# Editing a minibinder against a Strongyloidea SXP/RAL-2 protein

The target, an SXP/RAL-2 family protein with an Ani s 5-like cation-binding domain: MMFSALCFVLTSSLIAATPLSRRMQDPMDRRISLDKLLDTKTSFTRAALDYYLDILDDYEDYVPKEIQEVFDDLTDSTKNEMVAAVNDIEAGKIKIPNNAQKIVDYIAKRTPQLGDNIDRAMDDLMDNVNKLRPETKTAFNKWWSRVFETVSVPRELLANRIARLIADFKAAYDKASQAIKDDVRKVWPEAYNLLESDFADRFAAAAKKFADGGLTMDIHVLSADADYPPKAPKVKINDRQRHFNDELGLDFDA

The starting binder, 65 residues forming two helices: SRELFISLLQMVVANRQIRALERRLRRAEDDGDDDEAEELREQIAYWSSQFERAAAQFAILAAQQ

Computed backbone of the complex, before any changes:
Amino acid sequence: MMFSALCFVLTSSLIAATPLSRRMQDPMDRRISLDKLLDTKTSFTRAALDYYLDILDDYEDYVPKEIQEVFDDLTDSTKNEMVAAVNDIEAGKIKIPNNAQKIVDYIAKRTPQLGDNIDRAMDDLMDNVNKLRPETKTAFNKWWSRVFETVSVPRELLANRIARLIADFKAAYDKASQAIKDDVRKVWPEAYNLLESDFADRFAAAAKKFADGGLTMDIHVLSADADYPPKAPKVKINDRQRHFNDELGLDFDA
Amino acid sequence: SRELFISLLQMVVANRQIRALERRLRRAEDDGDDDEAEELREQIAYWSSQFERAAAQFAILAAQQ
């Protein structure tokens, strides 16, 4: 029960740290949804869900198989009910349970296929934890316990402690023995790919800066200087270079 | 909720921009184009601050769960 809740928290953190790459045959079609995805004032749509699932597929090399199993082979009916559930929650028609098991039970009742997928994913996660060598399992259990301690702090400290957890976990991973890293690579090759990535380095550095209080200062200064978000620097030549990089498959268009 | 996922996407977008700009910066430095290199450094600074803002939003939104 408690391990299931912790698994969801860690899984969400791993997804949050995963770099996303688009499949680039028609980037304009893929890109037009980004502004709409960032606008939370509109209803959640089936098109938005499909876009999120496509992103998950694009980044499968960075997403543990257990997480991918949650979203495996979803029927149109299940996807439509997921969209309806999100909209009902955001409209205030449904109170979200404050317990991870109650959330899973609600999901299983409303979207049985998704509930079944979650159950399989959790079983596979526990099976994989049991494959770890003792030193790696001890490290996993230590950080699992740290997650519980973090969520138990007073609410006003929680954001700082989450950021500290992210930073400390990455630092511990970087200092871990090759034996521990080899176990992670063997059992969770996607998590290994993520933890070795530039994204994970940046995320941990940003989390550390936030936890140390420096990031709050930087955000305040930027907001005070300009309408937020700040305008991009003037980039007359860089616009031409940006088009050149887009042809090389580096296509961000906001 | 969606806001937490959006902060993740903002971090991903910023990271991709920074990686692309860093590749261009290396080329500009190798070519000795100091004007382009300085403009690229300014863009990297912009996207680095966007990444950090999104990371802070992520931590704050996660704490509200």
């Amino acid at each position: 029960m408690m391990f299931s809740a912790l698994c969801f928290v860690l899984t969400s953190s791993l997804i949050a740290a995963t770099p996303l790459s688009r499949r680039m045959q028609d980037p304009m079609d893929r890109r037009i949804s980004l502004d709409k995805l960032l606008d939370t004032k509109t209803s959640f749509t089936r098109a938005a869900l499909d876009y999120y699932l496509d992103i998950l597929d694009d980044y499968e090399d960075y997403v543990p198989k257990e997480i991918q199993e949650v979203f495996d082979d979803l029927t149109d009916s299940t996807k439509n009910e997921m969209v309806a559930a999100v909209n009902d929650i955001e409209a205030g028609k449904i109170k979200i349970p404050n317990n991870a098991q109650k959330i899973v039970d609600y999901i299983a009742k409303r979207t049985p296929q998704l509930g079944d997928n979650i159950d399989r994913a959790m079983d596979d996660l526990m099976d994989n934890v049991n494959k770890l060598r003792p030193e790696t399992k001890t490290a996993f259990n230590k950080w699992w316990s740290r997650v519980f301690e973090t969520v138990s702090v007073p609410r006003e400290l929680l954001a700082n402690r989450i950021a500290r957890l992210i930073a400390d976990f990455k630092a511990a991973y970087d200092k871990a023995s090759q034996a521990i890293k080899d176990d992670v690579r063997k059992v969770w090759p996607e998590a290994y790919n993520l933890l070795e990535s530039d994204f994970a380095d940046r995320f941990a550095a940003a989390a550390k800066k936030f936890a140390d209080g420096g990031l709050t200062m930087d955000i305040h200064v930027l907001s005070a200087d300009a309408d937020y978000p700040p305008k991009a620097p003037k980039v007359k030549i860089n616009d031409r270079q940006r088009h050149f990089n887009d042809e090389l498959g580096l296509d961000f268009d906001a | 909720s969606r806001e937490l996922f959006i902060s993740l996407l903002q971090m991903v977008v910023a990271n991709r921009q920074i990686r692309a700009l860093e590749r261009r910066l290396r080329r500009a430095e190798d070519d000795g184009d100091d004007d382009e290199a300085e403009e690229l450094r300014e863009q990297i600074a912009y996207w680095s601050s966007q990444f950090e803002r999104a990371a802070a939003q992520f931590a704050i939104l996660a704490a509200q769960q």

The site centres on hydrophobic target residues F199, F203 and F210, flanked by positively charged R202 and K209. The binder's N-terminal end reaches another target patch around L38, F44 and Y52.

All structures and effects here are computed predictions, unconfirmed by experiment. Below, target residues are identified as such; all others are the binder's.

## R to N at position 24, F to I at position 51

R24 has no lasting contact, while F51 nestles among target F199, R202, F203 and A206. What do smaller side chains do?

The modelled interaction gets far weaker, and no reliable pose emerges. Isoleucine probably cannot fill the ring's space, though neither edit is tested alone.

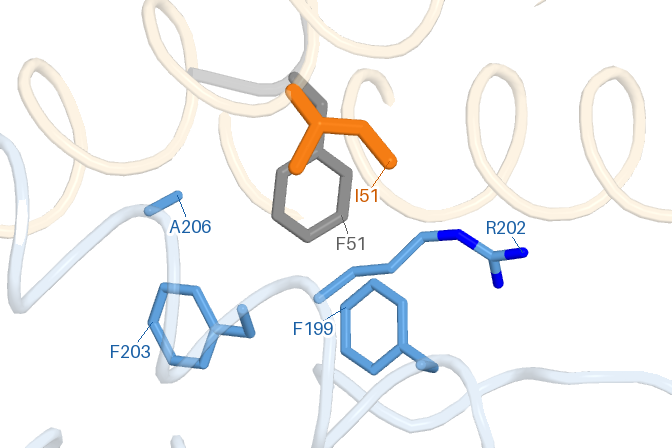
F (gray) to I (orange) at position 51, with target F199, R202, F203 and A206 in blue. These views use one predicted model apiece and draw its polar contacts as dashes; only those that persist from model to model count as bonds in the text.

## R to V at position 16, R to Y at position 24, E to F at position 52, R to L at position 53

R16 grazes target Y59 and R24 is free. E52 salt-bridges target K209 and touches target L215, while R53 hydrogen-bonds to target Y228. What follows from removing these charges?

The predicted effect is strongly negative, leaving the binder's placement uncertain. Losing the salt bridge and hydrogen bond is a plausible cause.

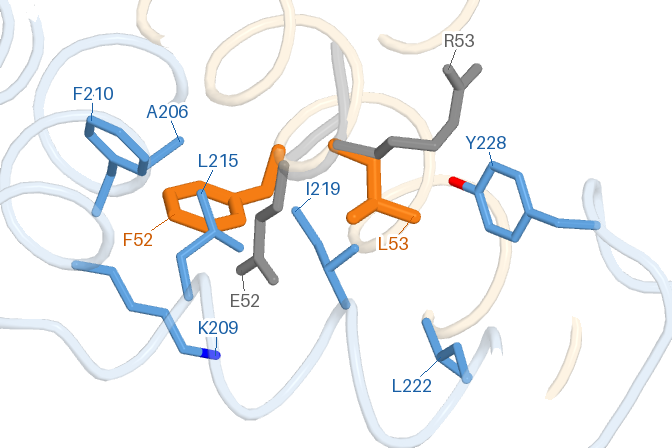
E to F at position 52 and R to L at position 53, overlaid on the earlier pose near target K209, L215 and Y228.

## E to G at position 36, A to Y at position 56

E36 has no steady partner, and A56 lies against target F210. How does this pair fare?

It is predicted to weaken binding greatly, with no dependable pose. Tyrosine may be too bulky for alanine's niche, and glycine may loosen the helix.

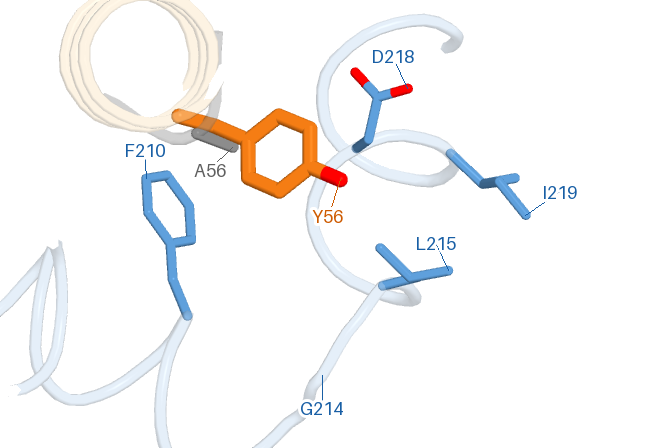
A to Y at position 56, with target F210 and L215.

## R to L at position 2, A to R at position 20, E to K at position 52, A to S at position 63

R2 engages target T42, F44 and E90, and A20 is free. E52 pairs with target K209, while A63 touches target L158 and A159. What does redistributing charge do?

These edits are predicted to be very harmful, and the binder cannot be placed confidently. Likely contributors are the loss of R2's polar bonds and repulsion between K52 and target K209.

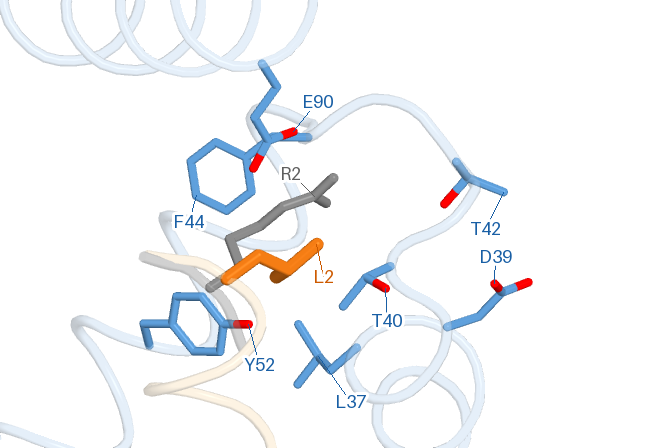
R to L at position 2, overlaid on the earlier pose near target T42, F44 and E90.

## L to Y at position 40, Q to Y at position 50

L40 makes no steady contact, and Q50 only brushes target Y228. What do tyrosines do here?

The modelled interaction gets stronger, and this design becomes the running best. Y50 rests on target A226, Y40 stays free, and R53 leaves target Y228 as the pose shifts. The added packing at position 50 is the likelier cause.

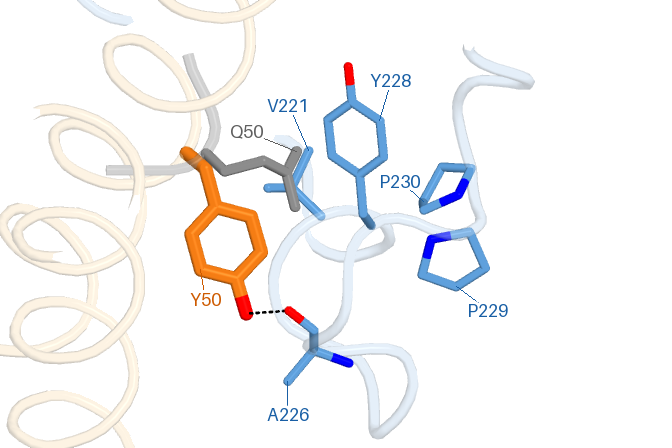
Q to Y at position 50, with target A226 and Y228.

## V to Q at position 12, N to R at position 15, E to D at position 36, A to L at position 62

V12 skims target F199; N15 lies against that ring and hydrogen-bonds to target R202. E36 is free, and A62 meets target I162. How does the interface respond?

The predicted effect is large and negative, with no trustworthy pose. R15 might repel target R202, though polar Q12 or bulkier L62 could also disturb hydrophobic packing.

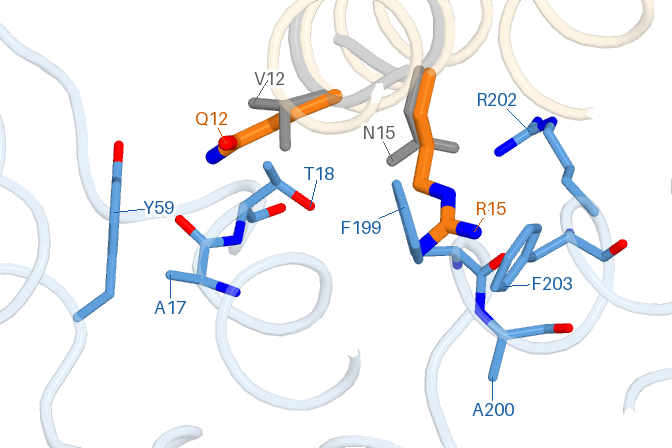
N to R at position 15 and V to Q at position 12, overlaid on the earlier pose near target F199 and R202.

## A to K at position 20, Y to L at position 40, Y to Q at position 50, Q to N at position 64

A20 grazes target D251, Y50 rests on target A226, and Y40 and Q64 lack steady partners. Which way does this combination go?

It is predicted to weaken binding. K20 gains a salt bridge to target D246 and N64 a hydrogen bond to target R155, but undoing the tyrosines may cost more than these exposed bonds repay.

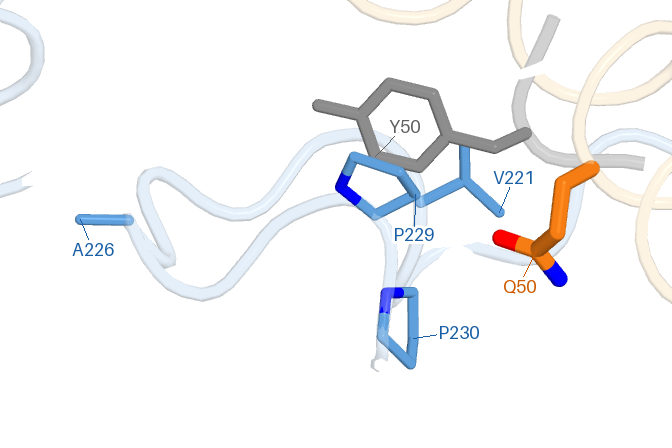
Y to Q at position 50, with target V221 and A226.

## Q to R at position 43, Y to M at position 46

Q43 is free, while Y46 leans on target K231. What do long, flexible replacements change?

The edits are predicted to be harmless, and the running best stands. M46 meets target P229, and R43 brushes target P229 and P230, apparently trading one peripheral contact for another.

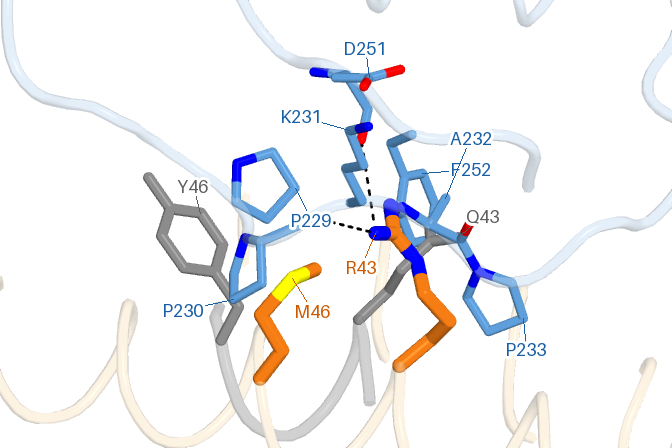
Q to R at position 43 and Y to M at position 46, with target P229, P230 and K231.

## R to A at position 2, Y to M at position 46

On the target, R2 hydrogen-bonds to the T42 backbone, lies against F44 and salt-bridges E90. Y46 touches target K231. What happens when both change?

The modelled interaction gets weaker. A2 merely grazes target Y52, and M46 meets target P230. Since the previous design tolerates M46, losing arginine's reach is the likelier cause.

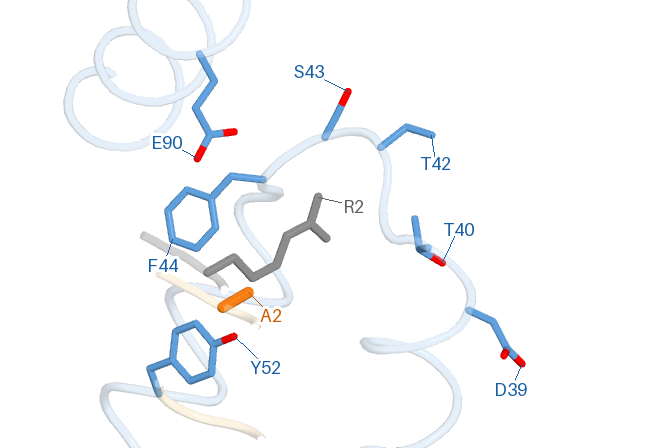
R to A at position 2, with target T42, F44 and E90.

## A to L at position 59, Q to L at position 65

A59 touches target F210, and terminal Q65 skims target N98. How do leucines fare?

They are predicted to strengthen binding, and both carry forward. L59 reaches target A163 and A207 as well as F210, while L65 only brushes target R155. This suggests that L59 fills spare hydrophobic space.

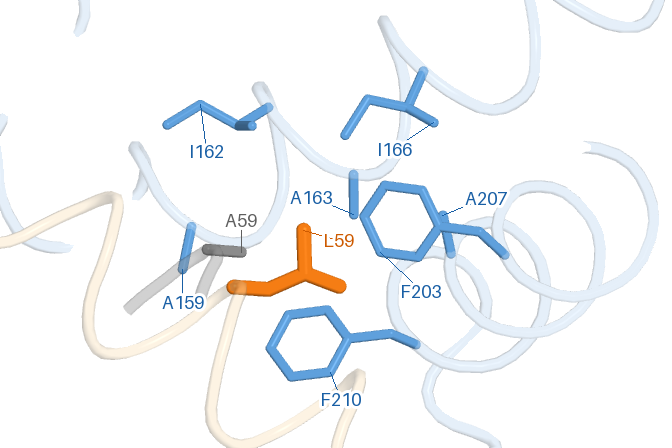
A to L at position 59, with target A163, A207 and F210.

## Q to R at position 10, E to A at position 42, R to Q at position 53, A to G at position 63

Q10 hydrogen-bonds to the backbone of target L222, and E42 is free. R53 lies on target M217, and A63 on target L158 and A159. What is the net result?

The predicted effect is positive, making this the running best. Q53 hydrogen-bonds to the target backbone at T216 and D218 and tucks against target M217, V221 and L222. R10 touches target L222 without the hydrogen bond, and G63 makes only light contact. The shorter amide's fit at position 53 may outweigh those losses, though no edit is isolated.

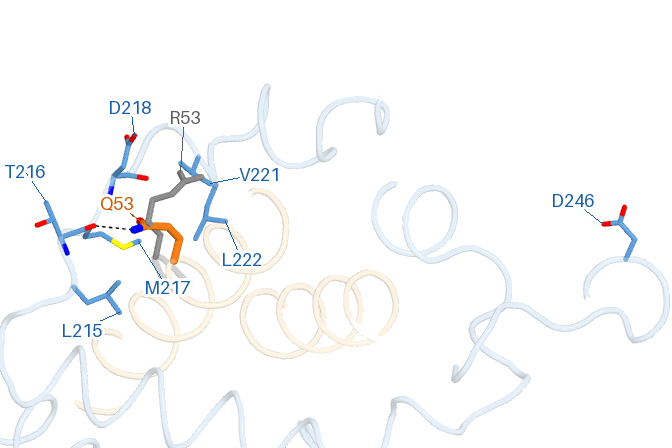
R to Q at position 53, with target T216, M217 and D218.

## F to L at position 5, E to Q at position 39

F5 sits among target L38, Y52 and I55, while E39 grazes target K234 and V235. Does replacing them matter?

The modelled interaction is about unchanged, so neither edit is kept. L5 retains only target Y52, Q39 meets target P233, and R16 loses its hydrogen bond to target M24. Leucine may supply enough hydrophobic surface.

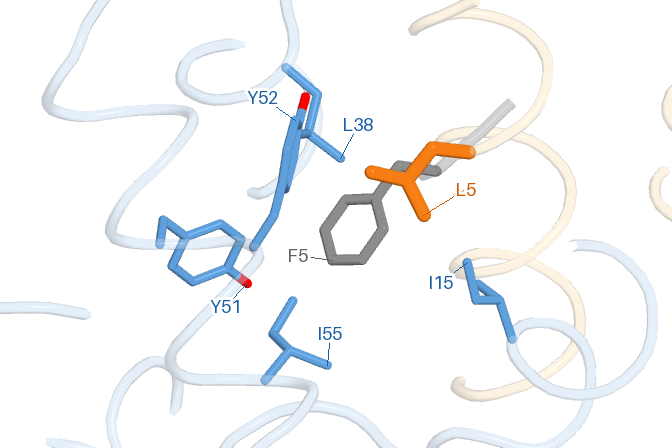
F to L at position 5, with target L38, Y52 and I55.

## F to L at position 5, V to Y at position 13

F5 again starts against target L38, Y52 and I55; V13 has no steady partner. What if one ring goes and another arrives?

The predicted effect is neutral, leaving the running best in place. L5 holds target Y52, and Y13 reaches target Y228, P229 and P230. Contacts lost by R16 and Y46 may offset that gain.

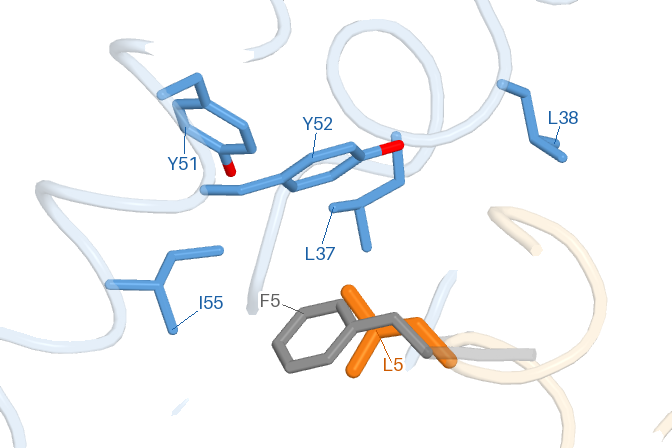
F to L at position 5, with target L37, L38 and Y52.

## F to L at position 5, E to L at position 36

F5 occupies the same patch, and E36 has no lasting contact. What does leucine at both positions do?

This pair is predicted to be harmless but is not carried forward. L5 again holds target Y52, while L36 just reaches target V235, probably too lightly to matter.

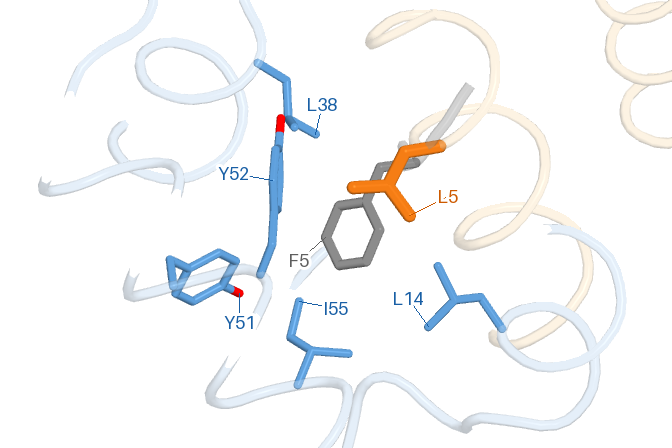
F to L at position 5, with target L14, Y52 and I55.

## V to Y at position 13, E to L at position 36

Neither V13 nor E36 steadily contacts the target. How do these edits behave with F5 retained?

Predicted binding stays about level, and the running best remains. Y13 lies on target Y228 and P229, and L36 is free. V12 leaves target I15 for target P19 and R16 loses its hydrogen bond, so gains and losses may cancel.

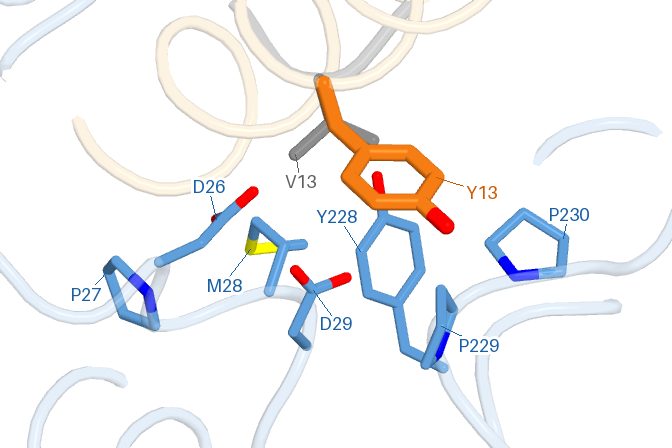
V to Y at position 13, with target Y228 and P229.

## What this target wants

The overall best adds R10, Y40, A42, Y50, Q53, L59, G63 and L65 in place of the starting residues, and its modelled interaction is far stronger than the start's.

Its sequence: SRELFISLLRMVVANRQIRALERRLRRAEDDGDDDEAEEYRAQIAYWSSYFEQAAAQFLILAGQL

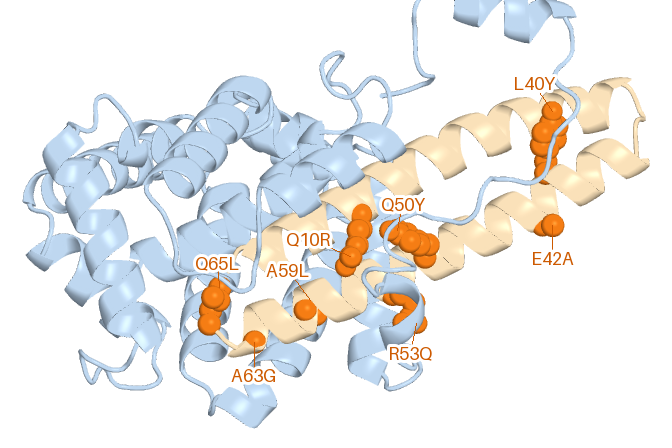
The final complex, with the target pale blue, the binder pale orange and changed side chains as orange spheres.

The predictions favor a hydrophobic core matched to the available space: aromatic F51 against target F199 and F203, supported by M11 and F58, with small A56 and larger L59 beside target F210. Nearby, Y50 covers target V221 and L222.

Around that core, they favor polar side chains with specific partners: R2 at the backbone of target T42, N15 at target R202, acidic E52 at target K209, and Q53 at the backbone of target T216 and D218. Positions 5, 13 and 46 appear more tolerant.

They argue against shrinking F51, enlarging A56, removing R2 or E52, and placing positive charge at positions 15 or 52. Because every design combines edits, each preference remains an inference.